A lone phenylalanine, set in a strand just beyond a proline-bearing loop, marks this binding site on an ArsR family transcriptional regulator from Sphingomonadaceae. Facing it is a helical minibinder of 78 residues. All structures and binding effects described here come from computation and have not been measured in a laboratory.

The target: MSGSFADLHAAHIRLCILRLLADAPGYFANDSILHQSVEAHGLVCTRDQMRGHLTWLEEQRLITILRPGASTVMVATLSERGGDVAAGKSHAPGVQKPSPGTAV

The starting binder: SARRRALTREATRLFVADLDPEELENFRQVVEPDLSDMVMSFLARKGSTSPEVVAEFAFQQKAQFRWLKRIKRAARQQ

Modelled complex:
């Protein structure tokens, strides 16, 4: 039960990240901006958890990550495959499918 | 590294120009802590520290910052 809820919450945040990157100027944003953006949509996580989601998305080849300097900052850029998942053209296990109630 | 501080200061100056007080507070919380690492990384990738490349960085980051403001405003309207 608890693992299933946490998995659904993580899957929702990951879709939100991909959709946000698809909407962002240049298809990129850093983890601080993404964290604030996801929270604005009512999806609560810590900045460390945000970085965990970004690492996971990178492992799935849905984004690429640039890590400036010696800091913990991650600059995520949407990949072509990540864009397809965000648009609902492809499915990635662990990422929520876009809502049936949307225009698509 | 006086050069790093100077480049970061110039990027900051370009970024905060025409920000209102609410935007400035948000900049300090969301952008400023990471700005030095981000600008230096961008300049290294470009292979240049010219004023034009610093301005390019600031413009791109400001577009991202303004995008976040639109997202927050849209969320409040919902």
């Amino acid at each position: 039960m608890s693992g299933s809820f946490a998995d659904l919450h993580a899957a929702h945040i990951r879709l939100c990240i991909l959709r946000l990157l698809a909407d962002a100027p240049g298809y990129f944003a850093n983890d601080s901006i993404l964290h604030q953006s996801v929270e604005a949509h009512g999806l609560v996580c810590t900045r460390d958890q945000m970085r965990g989601h970004l690492t996971w998305l990178e492992e799935q080849r849905l984004i690429t990550i640039l890590r400036p300097g010696a800091s913990t900052v991650m600059v995520a850029t949407l990949s072509e495959r990540g864009g397809d998942v965000a648009a609902g053209k492809s499915h990635a296990p662990g990422v929520q499918k876009p809502s049936p109630g949307t225009a698509v | 590294s006086a050069r790093r501080r100077a480049l970061t200061r110039e990027a900051t100056r370009l970024f905060v120009a025409d920000l209102d007080p609410e935007e400035l507070e948000n900049f300090r919380q969301v952008v400023e802590p990471d700005l030095s690492d981000m600008v230096m990384s961008f300049l290294a990738r470009k292979g240049s520290t010219s004023p034009e490349v610093v301005a390019e960085f600031a413009f791109q980051q400001k577009a991202q910052f303004r995008w976040l403001k639109r997202i927050k405003r849209a969320a409040r309207q919902q």

The binder's fourth helix runs from that phenylalanine, Phe28, along the target helix bearing Ile33, Gln36 and Ala40. Its third helix meets the target around Leu66 and Pro68. Each variant mutates the binder and is compared with the baseline, the best design so far, which is initially the starting sequence.

Arg45Phe ranks lower than the baseline. The arginine, on the third helix, rests against target Leu66, while phenylalanine finds no lasting partner. A leucine would seem a good neighbor for an aromatic ring, but reaching it may take a long, flexible side chain.

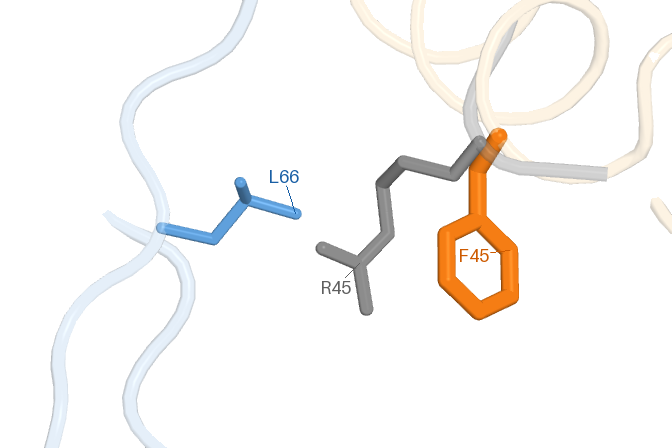
Arg45Phe near target Leu66, with the old side chain in gray, the new one in orange and the target in blue. Here and below, any dashes link polar atoms that lie close in one sampled model; the text counts only contacts that most of the models share.

Gln64Ile is predicted to be strongly deleterious. From the fourth helix, glutamine hydrogen-bonds to the backbone of target Pro25 and Phe28 and lies against Phe28 and Ala29. Isoleucine's side chain cannot form such bonds, which may be why no reliable complex emerges.

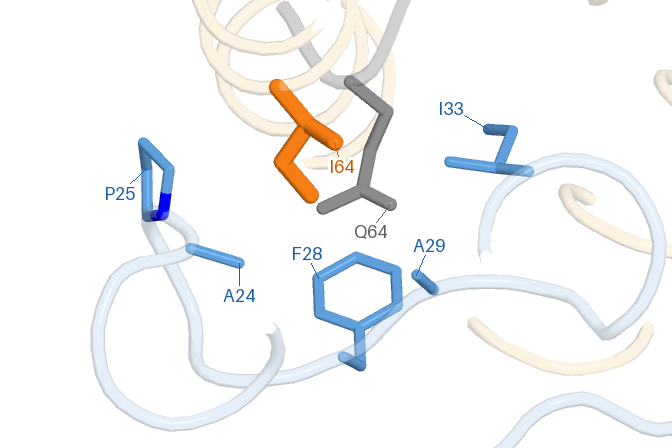
Gln64Ile beside target Pro25, Phe28 and Ala29.

With Gln61Phe, the modelled interaction gets weaker. This fourth-helix glutamine only grazes target Phe28, and the new ring makes no consistent contact at all. So small a change in contacts does not readily explain the drop.

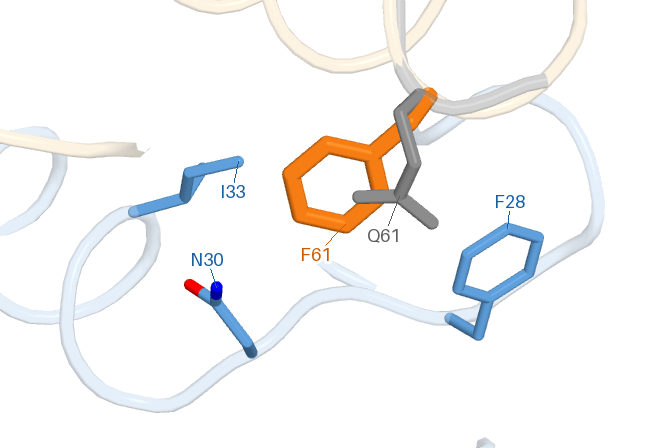
Gln61Phe with target Phe28, Asn30 and Ile33.

Asp37Leu ranks lower. On the third helix, aspartate sits against target Ser71, whereas leucine merely brushes Ser71 and Pro68. Binder Val30 also loses its backbone hydrogen bond to target Ser32 and its packing against Ser32 and Gln36, suggesting that the disturbance spreads across the interface.

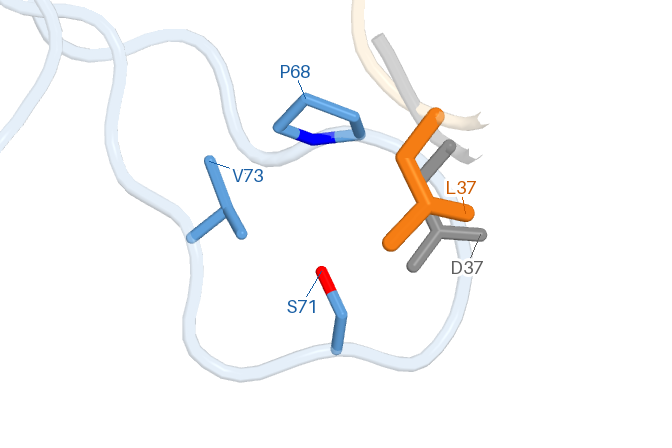
Asp37Leu near target Pro68, Ser71 and Val73.

Asp37Met/Arg45Met/Trp67Tyr ranks far lower, and the binder cannot be placed with confidence. In the baseline, Trp67 on the fourth helix nestles among target Leu20, Asp23, Ala24, Pro25 and Ile33 and hydrogen-bonds to Asp23. Tyrosine may fill that space poorly, although the partners of target Ser71 and Leu66 change too.

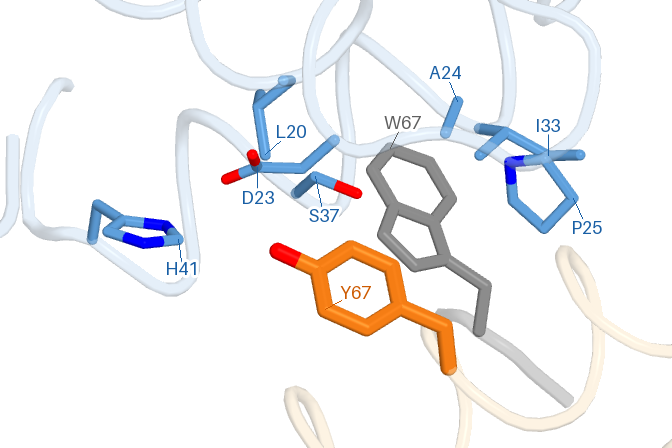
Trp67Tyr among target Leu20, Asp23, Pro25 and Ile33.

Leu68Glu makes the modelled interaction much weaker, leaving no dependable structure. The fourth-helix leucine lies against target Ile33, Gln36 and Ser37. Glutamate would probably have to shed water there with no positive charge to compensate.

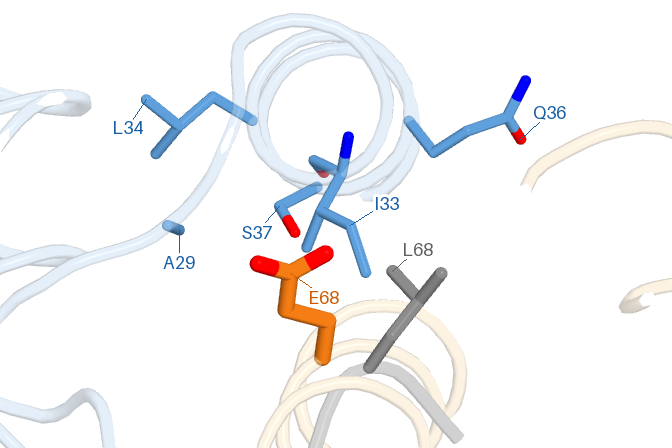
Leu68Glu laid onto the earlier design's pose, near target Ile33, Gln36 and Ser37.

Gln64Phe/Leu68Ser/Lys72Leu is predicted to be highly deleterious, and its docking is uncertain. It removes the amide that binds the target backbone, shrinks the leucine and gives up the hydrogen bond from binder Lys72 to target Gln36. Any of these could contribute.

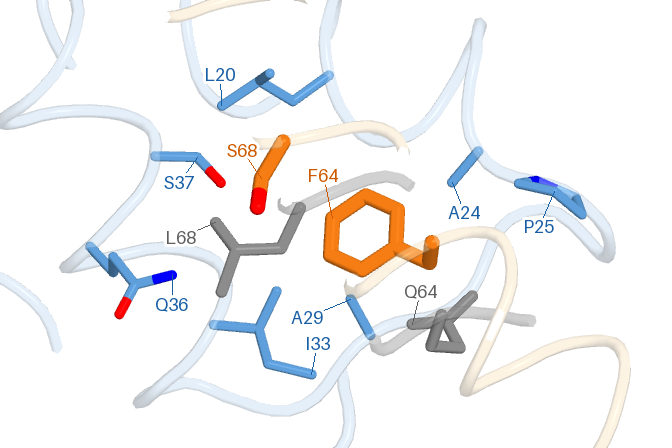
Gln64Phe and Leu68Ser with target Pro25, Ala29, Ile33 and Gln36.

Ala63Tyr/Gln64Val/Ala75Phe ranks far lower, with no trustworthy binding geometry. The two fourth-helix alanines touch target Pro25 and Ala40, respectively. Large rings might crowd those spots, but the loss of glutamine's hydrogen bonds could be sufficient explanation.

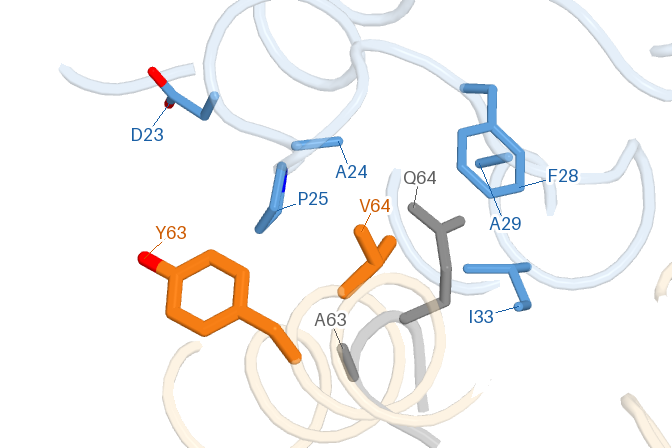
Gln64Val and Ala63Tyr near target Asp23, Pro25 and Phe28.

For Gln64Phe alone, the modelled interaction gets much weaker, and no convincing complex forms. Like isoleucine, phenylalanine offers the target backbone no hydrogen-bond donor. Extra hydrophobic surface beside target Phe28 appears to be a poor substitute.

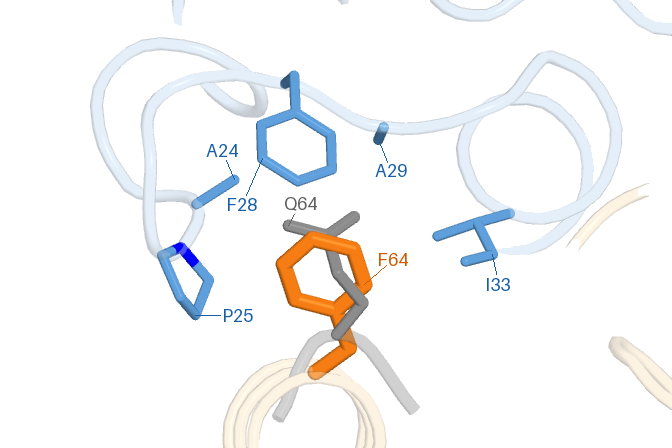
Gln64Phe beside target Pro25, Phe28 and Ala29.

Asp34Leu/Arg45Lys/Lys72Ala ranks much lower and leaves the binder's position unresolved. Asp34, in a binder loop, normally forms a salt bridge with target Arg47 and touches Val73. Leucine cannot keep the charge pair, and alanine cannot keep the hydrogen bond to target Gln36. Their effects cannot be separated from the milder swap facing target Leu66.

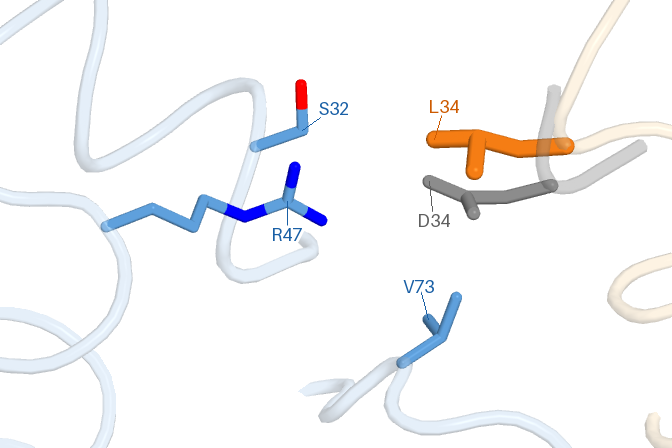
Asp34Leu with target Ser32, Arg47 and Val73.

The prediction for Asp37Trp/Gln64His/Leu68Tyr is strongly deleterious. Rings replace the side chains that meet target Ser71, Phe28 and Ile33. Crowding is plausible, but without a reliable structure the cause stays open.

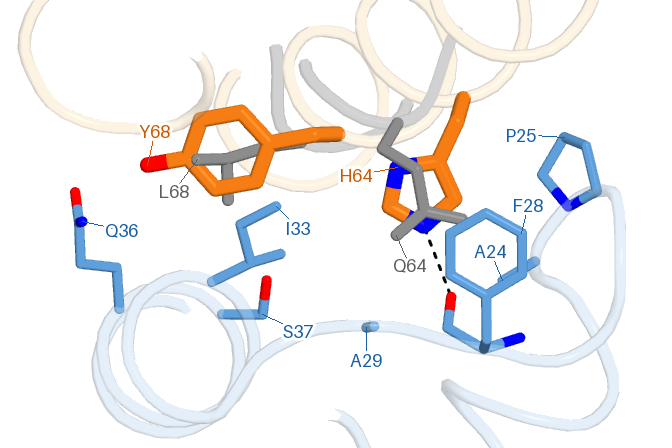
Gln64His and Leu68Tyr near target Pro25, Phe28, Ile33 and Gln36.

Trp67Val ranks far lower, with no well-defined complex. Valine is too small to span the surface from target Leu20 to Ile33 and cannot hydrogen-bond to Asp23. This single mutation supports a central role for tryptophan, which supplies both a broad face and a donor.

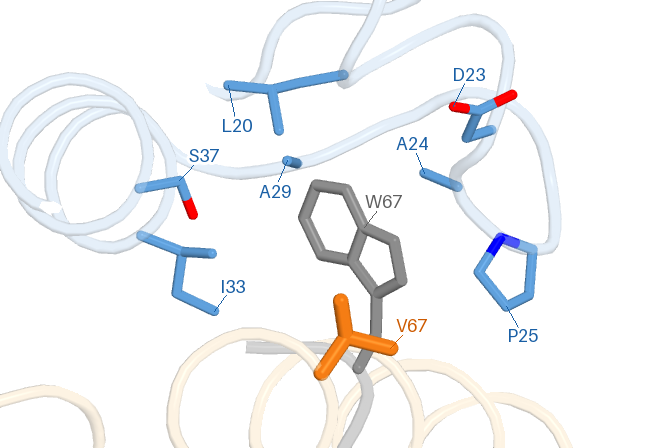
Trp67Val among target Leu20, Asp23, Pro25 and Ile33.

With Arg3Glu/Pro21Ala/Gln64Asn, the modelled interaction gets weaker. The first two positions, on the first and second helices, have no regular target contact before or after. Asparagine keeps the backbone hydrogen bond to target Phe28 but misses Pro25, as might be expected of an amide one carbon shorter. Binder Gln61 gains contact with target Phe28, while binder Val30 loses its bond to target Ser32, and binder Met38 and Ala63 leave target Val73 and Pro25. Shorter reach is a likely cause, though it is not isolated.

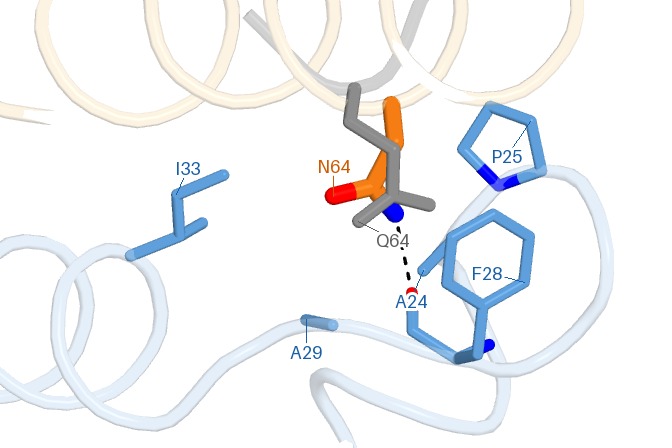
Gln64Asn beside target Pro25, Phe28 and Ala29.

Asp34Ala/Asp37Glu/Leu68Pro is predicted to be severely deleterious, and no credible arrangement is found. It removes the charge paired with target Arg47, lengthens the side chain facing Ser71 and replaces a packing leucine with proline. Proline could also distort the fourth helix, so there are several suspects.

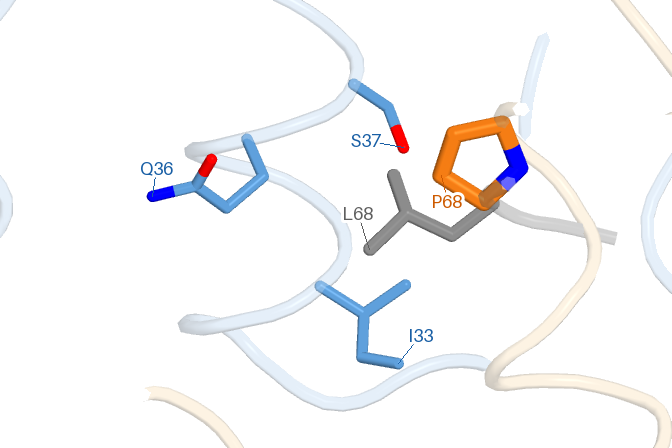
Leu68Pro laid onto the earlier design's pose, near target Ile33, Gln36 and Ser37.

Asp37Glu/Leu68Glu/Ala75Leu ranks far lower, with its placement in doubt. Leu68Glu has a similar effect alone, so this says little about the mutations facing target Ser71 and Ala40.

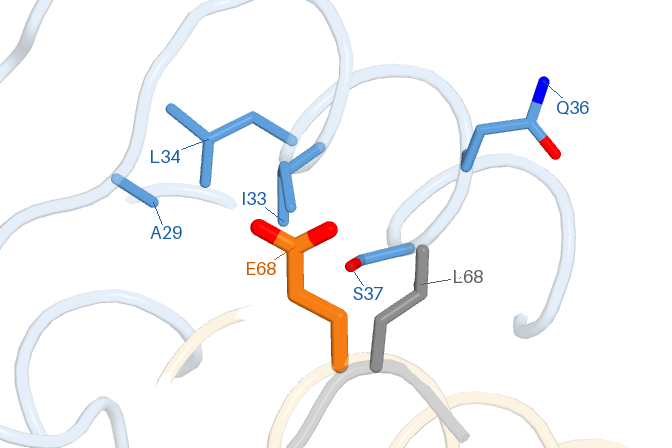
Leu68Glu superimposed on the earlier design's pose, with target Ile33, Leu34, Gln36 and Ser37.

Ser41Tyr is predicted to be neutral. On the third helix, tyrosine keeps serine's contact with target Pro68 and extends to Leu66. However, binder Arg45 loses that same leucine, binder Ala63 loses target Pro25, and binder Met38 shifts from target Val73 to Val75. Gains and losses appear to cancel, and the starting design remains the baseline.

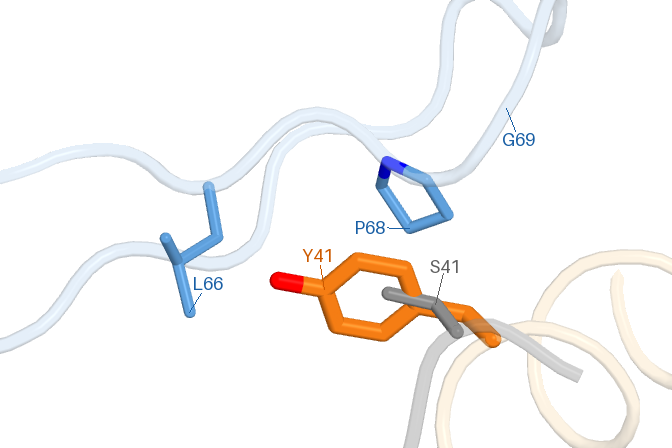
Ser41Tyr near target Leu66, Pro68 and Gly69.

With Gln64Lys/Phe65Val/Ala75Met, the modelled interaction gets much stronger, and all three mutations enter the new baseline. Lysine, another flexible donor, preserves the backbone hydrogen bonds to target Pro25 and Phe28 and also touches Ile33. Farther along the fourth helix, methionine keeps alanine's contact with target Ala40 and reaches His41. Binder position 65 has no persistent target contact in either form.

Elsewhere, binder Gln29 gains a hydrogen bond to target Gln36, and the backbone of binder Val30 switches its bond from target Ser32 to Asn30. Binder Asp37 picks up target Pro68, while binder Leu68 loses target Ile33. This variant alone cannot show which mutation is responsible.

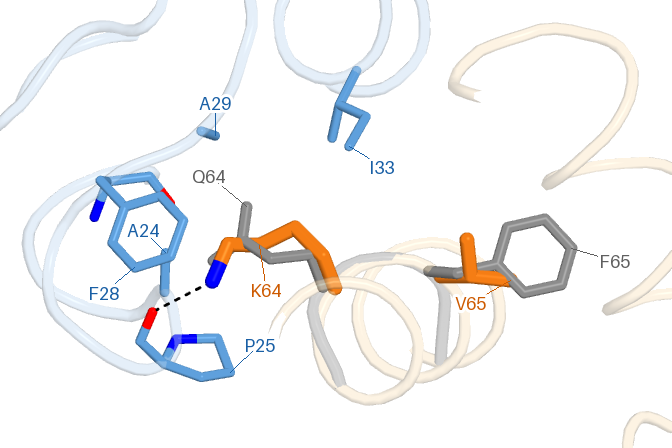
Gln64Lys and Phe65Val with target Pro25, Phe28, Ala29 and Ile33.

Lys64Gln ranks higher and becomes the baseline, retaining Val65 and Met75. The restored glutamine makes the same backbone hydrogen bonds, though it lacks lysine's packing against target Ala29 and Ile33, and binder Leu68 loses target Gln36. The contacts therefore do not explain the improvement; perhaps a neutral amide costs less to bury than a charge. The earlier gain evidently comes from Phe65Val, Ala75Met or both.

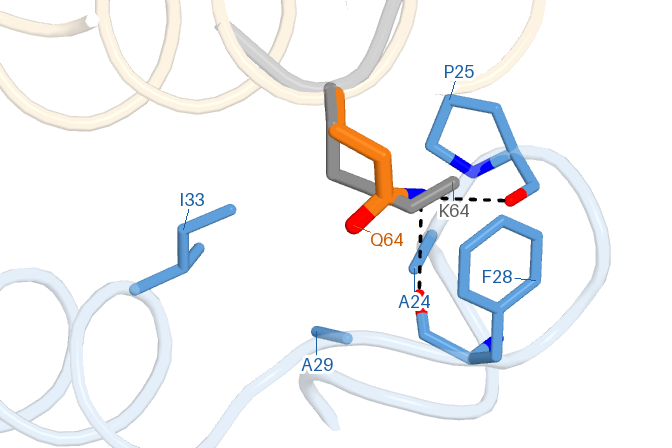
Lys64Gln beside target Pro25, Phe28, Ala29 and Ile33.

Val30Ser/Asp34Ala/Gln60Tyr ranks far lower than this baseline. On the second helix, valine lies against target Ser32, Ile33 and Gln36 and bonds through its backbone to Asn30, whereas serine only skims the surface. Alanine still touches target Val73 but forfeits the salt bridge to Arg47, and binder Gln29 loses its bond to target Gln36. On the fourth helix, tyrosine trades a glancing contact with target Phe28 for packing against Pro25 and Gly26, which apparently cannot offset those losses.

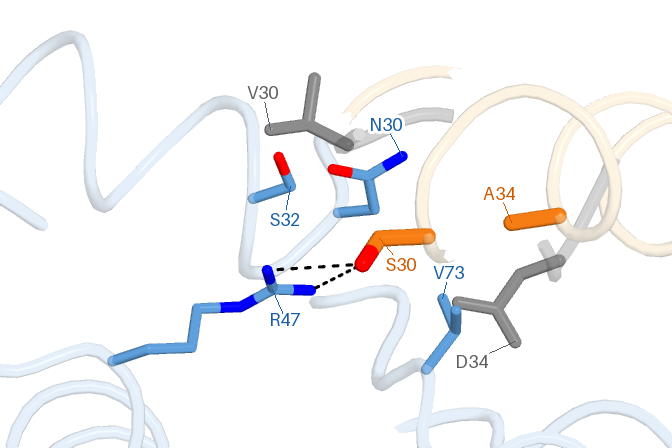
Val30Ser and Asp34Ala, with the old binder laid onto the new pose, near target Asn30, Ser32, Arg47 and Val73.

The best design overall is the starting binder with Phe65Val/Ala75Met. It ranks far higher than the start, and its interface is predicted with confidence.

Its sequence: SARRRALTREATRLFVADLDPEELENFRQVVEPDLSDMVMSFLARKGSTSPEVVAEFAFQQKAQVRWLKRIKRAMRQQ

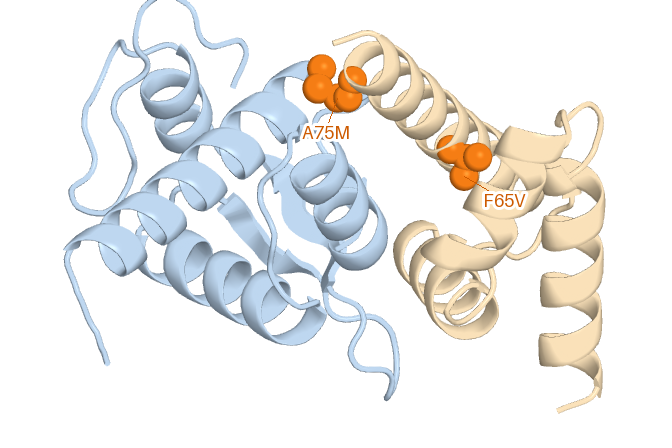
The whole final complex, with the target in pale blue, the binder in pale orange and the Phe65Val/Ala75Met side chains as orange spheres.

Against this target, the predictions favor a fourth helix that combines precise hydrogen bonding with hydrophobic packing. Binder position 64 calls for a flexible donor long enough to reach the backbone of target Pro25 and Phe28, with glutamine preferred over lysine. Tryptophan at 67 covers the patch around target Leu20 and bonds to Asp23, while leucine at 68 suits the target helix near Ser37. Methionine at 75, reaching target Ala40 and His41, is favored in combination with valine at 65, though their separate contributions are unknown.

Around that core, the best-ranked design keeps a small hydrophobic side chain at binder position 30, an acid at 34 for target Arg47 and a lysine at 72 for target Gln36, although these positions change only alongside others. The predictions also prefer binder Asp37 to leucine, and Arg45 and Gln61 to phenylalanine. The choices they most clearly disfavor are a hydrophobic residue at 64, a small one at 67 and a negative charge at 68.